# Substitutions in a nanobody designed against a SpoVG family protein

The target was a SpoVG family protein from an Elusimicrobiota bacterium, and the sequence used may represent just one domain of it. The site consisted mainly of β-strands with exposed hydrophobic side chains, bordered by loops and a helix. The binder was a nanobody of 116 residues.

Target sequence: MERQKDMLGLETKVRVLREPMAFGSAHLLGFAELVIGGAFVIRDIRILKVGKDGGEAVFVAFPSRRWNGKGEEKKFYDVAFPITAESYRLATASILKAFEEAGAKA

Starting nanobody: EVQLQASGGGLVQAGGSLRLSCAASRSLDNIRFTGWYRQAPGKQRELVASIESRVGPKYPDSVKGRFAISRDNAENTVYLQMNSLKPEDTAVYYCNTVDRSIEQFWGQGTQVTVSS

A model of the two together, with the target as the first chain:
Amino acid sequence: MERQKDMLGLETKVRVLREPMAFGSAHLLGFAELVIGGAFVIRDIRILKVGKDGGEAVFVAFPSRRWNGKGEEKKFYDVAFPITAESYRLATASILKAFEEAGAKA
Amino acid sequence: EVQLQASGGGLVQAGGSLRLSCAASRSLDNIRFTGWYRQAPGKQRELVASIESRVGPKYPDSVKGRFAISRDNAENTVYLQMNSLKPEDTAVYYCNTVDRSIEQFWGQGTQVTVSS
Repeated sequence: MERQKDMLGLETKVRVLREPMAFGSAHLLGFAELVIGGAFVIRDIRILKVGKDGGEAVFVAFPSRRWNGKGEEKKFYDVAFPITAESYRLATASILKAFEEAGAKA
Repeated sequence: EVQLQASGGGLVQAGGSLRLSCAASRSLDNIRFTGWYRQAPGKQRELVASIESRVGPKYPDSVKGRFAISRDNAENTVYLQMNSLKPEDTAVYYCNTVDRSIEQFWGQGTQVTVSS
């Protein structure tokens, strides 16, 4: 059945910040929520801008947490995110499209 | 703090190839985004290749099909393979990483000059 991906029913909501906030060495531009099949929601998805000297990249960061685990590393791990490359691509594209549309009206 | 060392630039004739390397001082496993940018004199910096851990490589149309970004986690190194080079590819090339705590790190540039 070639329709199994359509059964996810992804919906995105985006909130654009009035002004970018410093976020580490990047800038936070907004937040997104991803609703899955009308039944689950991933919140606290961040839309971030990185770059230097006029070169920019905007990308989507799914929720992560700091892991105080084994060894010497203090690492961050994503805790809620699309696990296939295709769903990740589709979700991030949908979020970025919604972000651009919301920013154009502001 | 991540240190990035870019190398592999040089002078090459049009139609030629170069491979740029960007060695990271720590593991690339904690990197969310890596990119290659270029900056020609009098121009703004331009993203020419990027890779995220869960999304395949992305390229602008100006280099698509000619440039390939790759990552070797065992060597903590990111590469940019540049083929079919043109004079308009002449620029200083910079590598960039963004870790999962959203800290950016930039390498020193490496000059690429493409002669006609």

Both chains were numbered sequentially, without an antibody numbering scheme. Every structure here was computed, and each effect reflects a prediction model's score for the interface, not a measurement.

In the starting model, the nanobody's CDR3 lay across target Phe23, Leu48, Val50, Phe59 and Phe76. CDR1 and CDR2 each supplied an arginine that paired with target Asp78, while the framework met the stretch from target Gly51 to Gly55. Each mutant was built on and compared with the reference, meaning the best design so far, which was initially the starting nanobody.

## 1. F33L and R100L

The mutant carrying F33L and R100L was predicted to bind far worse. In the reference, Phe33 of CDR1 rested on target Ala57, and Arg100 of CDR3 lay against target Phe76. The double leucine mutant had no reliable binding pose, so its new contacts could not be read. Losing the aromatic ring may have left a gap, but the two substitutions could not be separated.

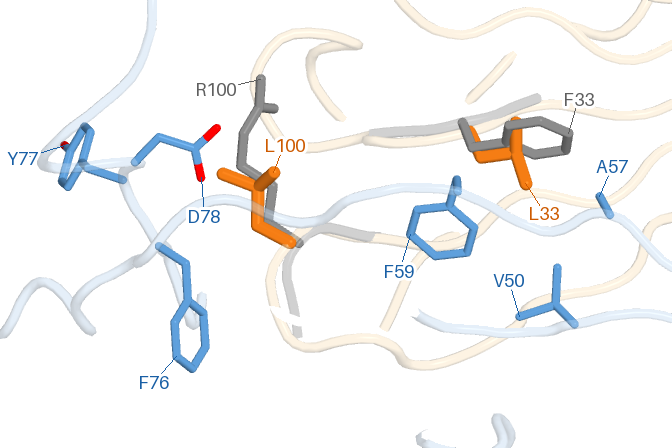
R100L and F33L near target Val50, Ala57, Phe59, Phe76 and Asp78, with old side chains in gray, new ones in orange and target residues in blue. Only one of the repeated predictions is pictured each time, with dashes for its possible hydrogen bonds; the text follows the consensus of the predictions, so the two can differ.

## 2. F33Y and S101T

Combining F33Y in CDR1 with S101T in CDR3 gave a mutant that was far inferior by the score. Phe33 had contacted target Ala57, and Ser101 had sat against target Phe76. The substitutions added only a hydroxyl and a methyl group, respectively, yet the complex could no longer be modelled with confidence. One or both positions may have had little spare room.

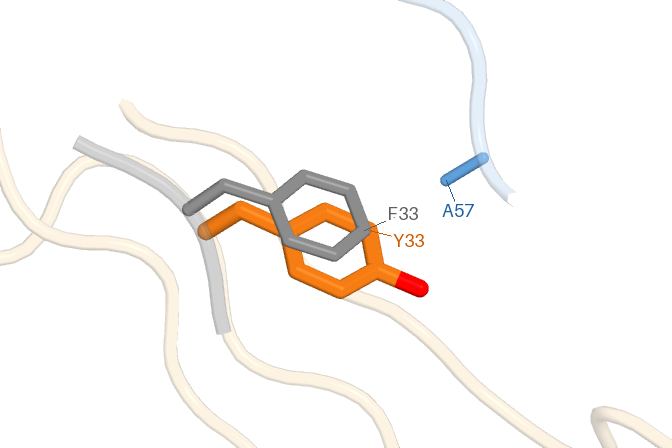
F33Y beside target Ala57.

## 3. N30S and Q104M

With N30S and Q104M, predicted binding was much worse. Asn30 in CDR1 had leaned on target Lys75. Gln104 in CDR3 had contacted target Val50 and hydrogen-bonded with Ser25 and Gly51, including their backbone atoms. Methionine has similar reach but lacks the amide, a plausible reason why no dependable pose emerged, although N30S may also have contributed.

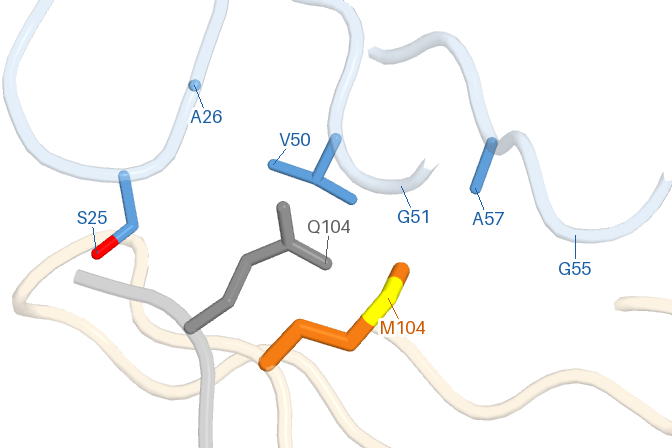
Q104M among target Ser25, Ala26, Val50 and Gly51.

## 4. R100N and Q104I

The CDR3 pair R100N and Q104I was inferior by the score. Asparagine shortened the side chain that had lain on target Phe76, while branched, nonpolar isoleucine could not reproduce Gln104's side-chain hydrogen bonds to the target backbone. The mutant's placement was uncertain. Losing the amide was again a possible cause, and again it was not isolated.

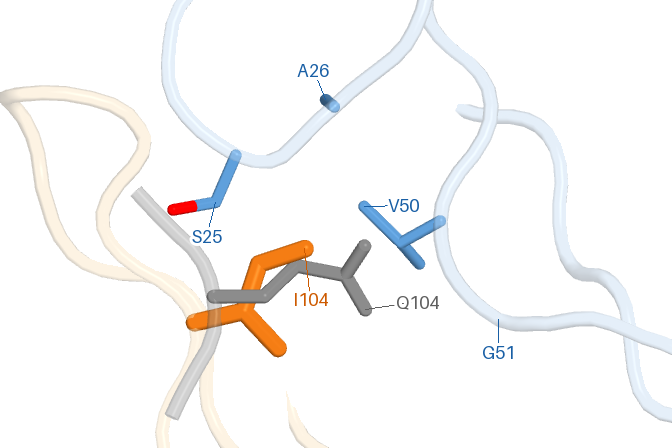
Q104I near target Ser25, Ala26, Val50 and Gly51.

## 5. E103R

E103R alone was predicted to bind better, and this mutant became the reference. Glu103 in CDR3 had only grazed target Ser25, and Arg103 did the same, so direct contacts did not explain the gain. Reversing the charge might have altered longer-range electrostatics or the loop's preferred shape.

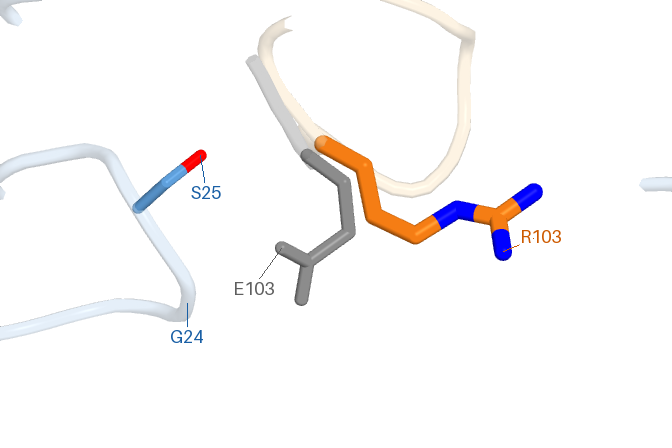
E103R next to target Gly24 and Ser25.

## 6. E52Y and S101A

Adding E52Y and S101A to the Arg103 reference made it far inferior by the score. Glu52 in CDR2 had made only glancing contact with target Phe59 and Val60, while Ser101 had rested on target Phe76. No trustworthy pose was obtained. A bulky ring at position 52 was the more drastic change, but this pair alone could not assign the loss.

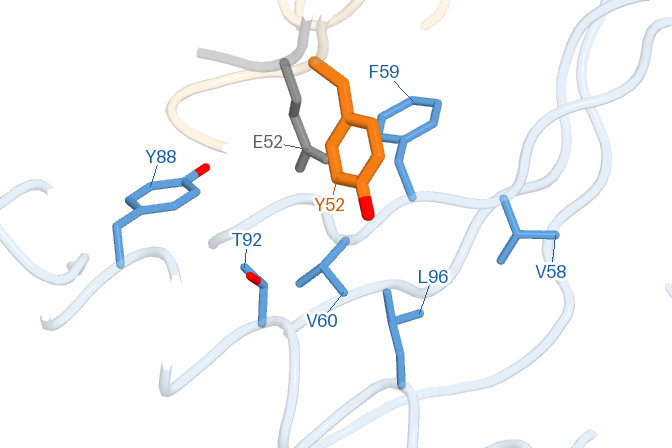
E52Y near target Phe59, Val60, Tyr88 and Thr92.

## 7. E52Y

By itself, E52Y was predicted to bind far worse, again without a settled pose. The tyrosine was therefore sufficient to cause a loss like the previous one. Although the nanobody's Glu52 had hardly touched target Phe59 and Val60, that light contact apparently did not mean there was room for an aromatic ring.

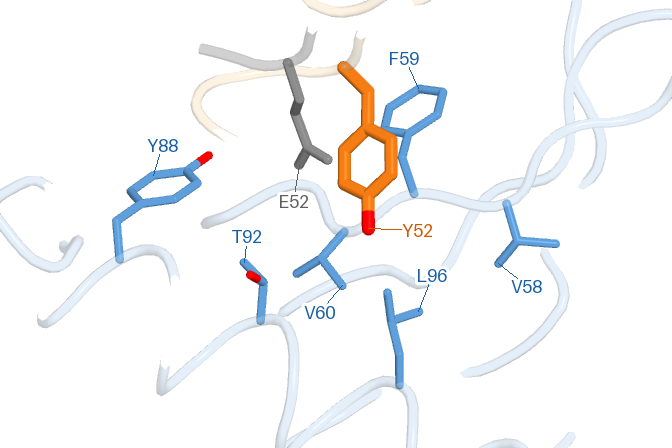
E52Y alongside target Val58, Phe59, Val60 and Tyr88.

## 8. T34S and E52Y

Pairing T34S with E52Y also gave much worse predicted binding. Thr34 in CDR1 had no persistent target contact, and Glu52 had only brushed target Phe59 and Val60. Removing threonine's methyl group did not restore a credible pose. Since E52Y was damaging alone, this mutant said little about Ser34.

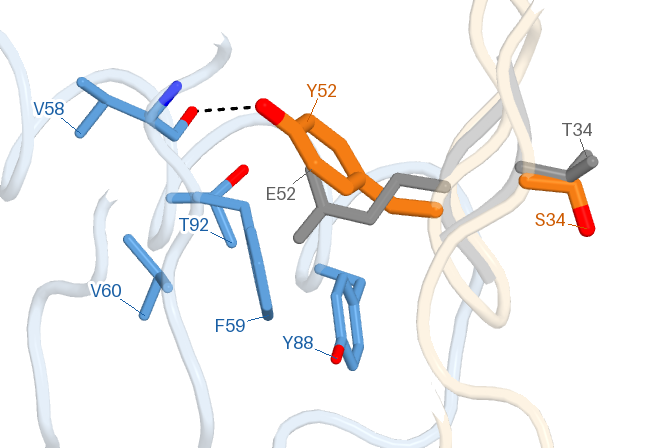
E52Y and T34S, with target Phe59, Val60, Tyr88 and Thr92.

## 9. S101F and R103P

The mutant with S101F and R103P was far inferior by the score. In CDR3, Ser101 had contacted target Phe76, and Arg103 had skimmed target Ser25. Phenylalanine may have crowded the target ring, or proline may have distorted the loop by restricting its backbone. Without a well-defined complex, neither explanation could be checked.

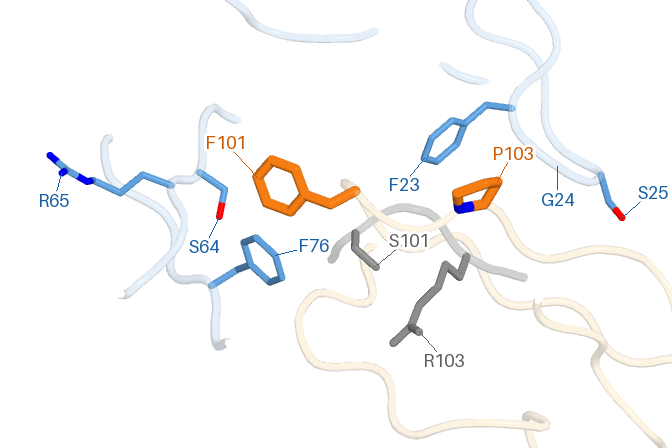
S101F and R103P near target Phe23, Ser25, Ser64 and Phe76.

## 10. F33S and I102L

Predicted binding became far worse with F33S and I102L, and the docking was unreliable. Phe33 had covered target Ala57, while Ile102 in CDR3 had nestled against target Phe23, Leu48 and Phe59. Serine removed most of one hydrophobic side chain, and leucine moved the branch point of the other. Every mutant replacing Phe33 had now lost ground, though each carried a second substitution.

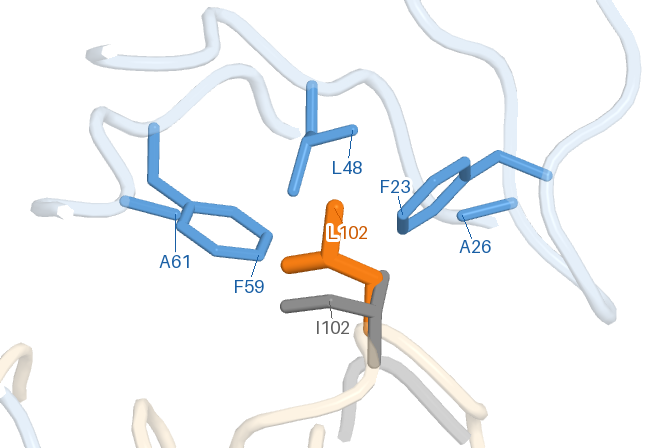
I102L among target Phe23, Leu48 and Phe59, with the mutant laid onto the reference's pose.

## 11. S53R and Q104Y

S53R together with Q104Y proved far inferior by the score. Ser53 in CDR2 had lightly touched target Tyr88, and Gln104 had hydrogen-bonded with target Ser25 and Gly51. Both replacements were larger, and tyrosine probably could not match the amide's bonding geometry. The pose was too uncertain to show which mattered.

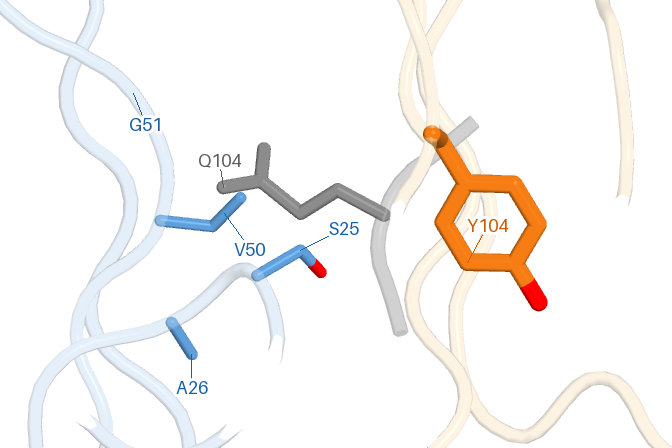
Q104Y beside target Ser25, Ala26, Val50 and Gly51.

## 12. V55G and S101A

The combination of V55G and S101A was superior by the score and became the new reference. Val55 in CDR2 had pressed against target Tyr88, whereas Gly55 scarcely reached it. Ala101 kept the contact that serine had made with target Phe76, and its nonpolar methyl group plausibly suited that ring. Glycine may have let CDR2 settle differently, since Glu52 now hydrogen-bonded to target Tyr88. Neither substitution could be credited alone.

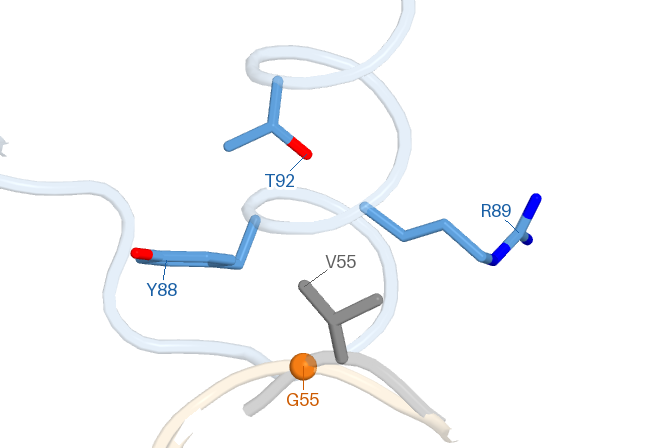
V55G near target Tyr88, Arg89 and Thr92.

## 13. E52Y

On the reference containing Gly55 and Ala101, E52Y was predicted to bind far worse. Here it replaced a glutamate that hydrogen-bonded to target Tyr88, and once more no convincing pose was found. Tyrosine had also been harmful before that bond appeared, which pointed more toward poor fit than toward the lost bond alone.

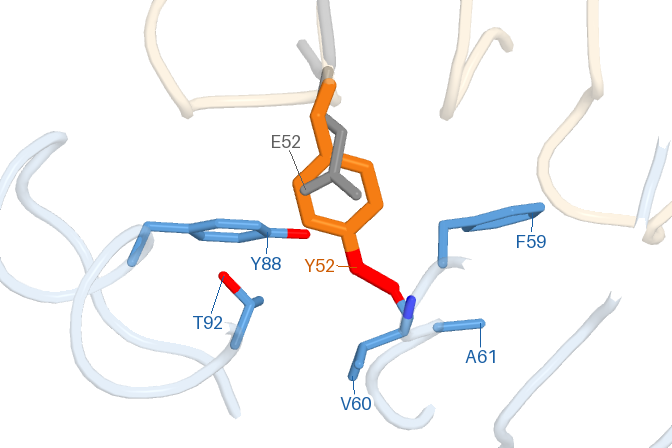
E52Y with target Phe59, Val60, Ala61 and Tyr88.

## 14. E52P

E52P was likewise far inferior by the score, with no dependable placement on the target. Proline could not make glutamate's hydrogen bond to target Tyr88, and it constrained the CDR2 backbone. Since proline is compact, bulk alone could not explain the losses at this position, which seemed to need a flexible, polar side chain.

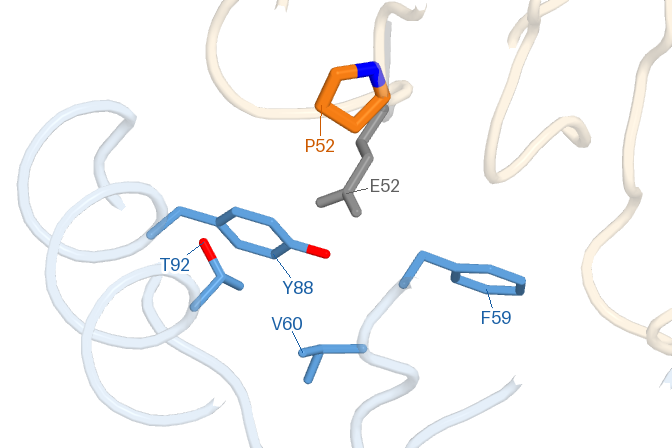
E52P near target Phe59, Val60, Tyr88 and Thr92.

## 15. T34S and R100G

The mutant with T34S and R100G was predicted to bind better and took over as the reference. Ser34, like threonine, made no lasting target contact. Arg100 had lain on target Phe76 and, in the outgoing reference, formed a salt bridge with target Asp78. Gly100 lost that bridge and kept only a faint contact with the ring.

Meanwhile, CDR1 gained contacts. Its Asp29 met target Lys75 and hydrogen-bonded to the backbone of target Phe76, while Asn30 settled against that phenylalanine. Removing the arginine may have made room for CDR1, although a contribution from T34S could not be excluded.

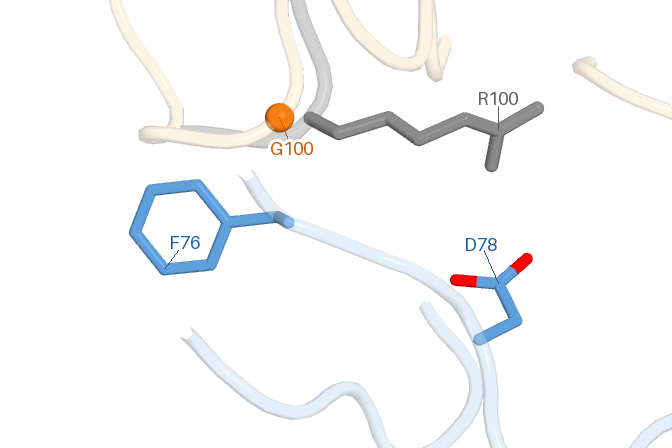
R100G beside target Phe76 and Asp78.

## 16. R32L and E52Q

R32L with E52Q left the score essentially unchanged, so the reference was retained. Leu32 in CDR1 kept arginine's contact with target Phe59 but lost the salt bridge to Asp78 and the hydrogen bonds to Ser64 and the Phe62 backbone. The nanobody's Asp29 also lost its bond to target Phe76.

Gln52 lay against target Phe59 and Tyr88, as Glu52 did in this reference, and added a hydrogen bond to the backbone of target Val60. Unlike a carboxylate, an amide can donate such a bond. A gain and a loss may have cancelled, or both substitutions may have been nearly neutral.

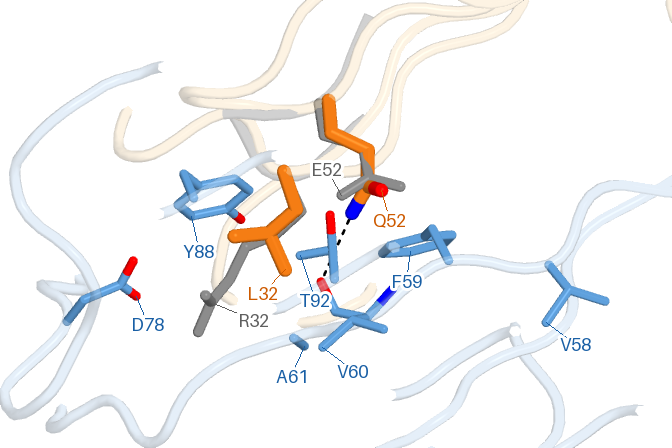
R32L and E52Q among target Phe59, Val60, Asp78 and Tyr88.

## 17. D29E and N96R

D29E plus N96R gave far worse predicted binding, and the nanobody adopted a different pose. Asp29 had contacted target Lys75 and the Phe76 backbone, but the longer Glu29 found no steady partner. Asn96 in CDR3 had just reached target Val50, whereas Arg96 lay on target Tyr88 and hydrogen-bonded to the backbones of Pro82 and Ile83. These new contacts belonged to a less favorable arrangement, and either substitution could have prompted the shift.

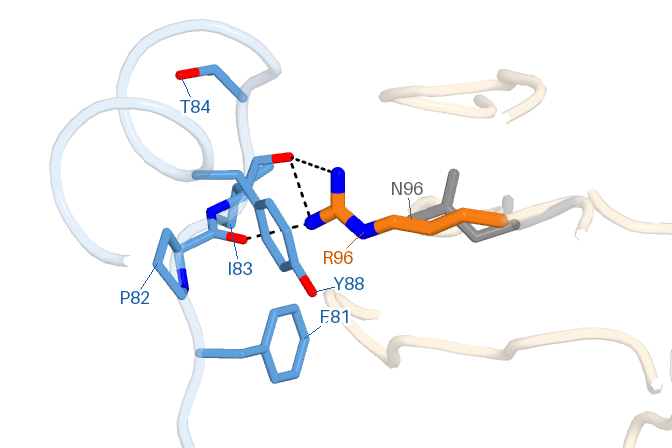
N96R near target Phe81, Pro82, Ile83 and Tyr88, with the reference laid onto the mutant's pose.

## The best design and what the predictions favored

Mutant 15 was the best overall, carrying T34S, V55G, R100G, S101A and E103R. It was predicted to bind far better than the starting nanobody, with moderate confidence in its modelled interface.

Final nanobody: EVQLQASGGGLVQAGGSLRLSCAASRSLDNIRFSGWYRQAPGKQRELVASIESRGGPKYPDSVKGRFAISRDNAENTVYLQMNSLKPEDTAVYYCNTVDGAIRQFWGQGTQVTVSS

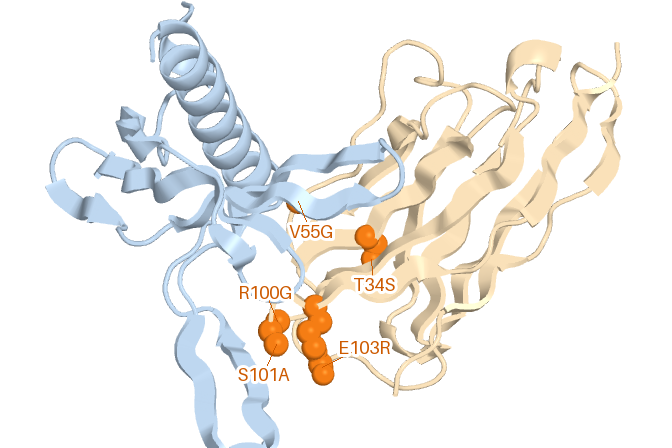
The whole final complex, with the target in pale blue, the nanobody in pale orange and side chains that differ from the start as orange spheres.

The predictions favored hydrophobic cover for the target's strands. Nanobody Phe33 lay on target Val50, Ala57 and Phe59, Val98 on target Val50 and Phe59, and Ile102 on target Phe23 and Leu48. Framework Tyr37, Gln44, Arg45 and Trp106 held the stretch from target Gly51 to Gly55, though they were never varied.

Polar contacts surrounded this core. The nanobody's Gln104 bonded to target Ser25 and Gly51, Asp29 and Asn30 to the target Phe76 backbone, and Ser53 to target Tyr88. Its Arg32 and Arg54 paired with target Asp78, although Arg32 could be replaced without a net cost when E52Q accompanied it.

For the nanobody, the predictions favored small residues at positions 55, 100 and 101, arginine over glutamate at 103, and glutamate or glutamine at 52. The clearest substitutions to avoid were tyrosine and proline at 52. Replacing Phe33 or Gln104 also looked risky, though that evidence came only from double mutants.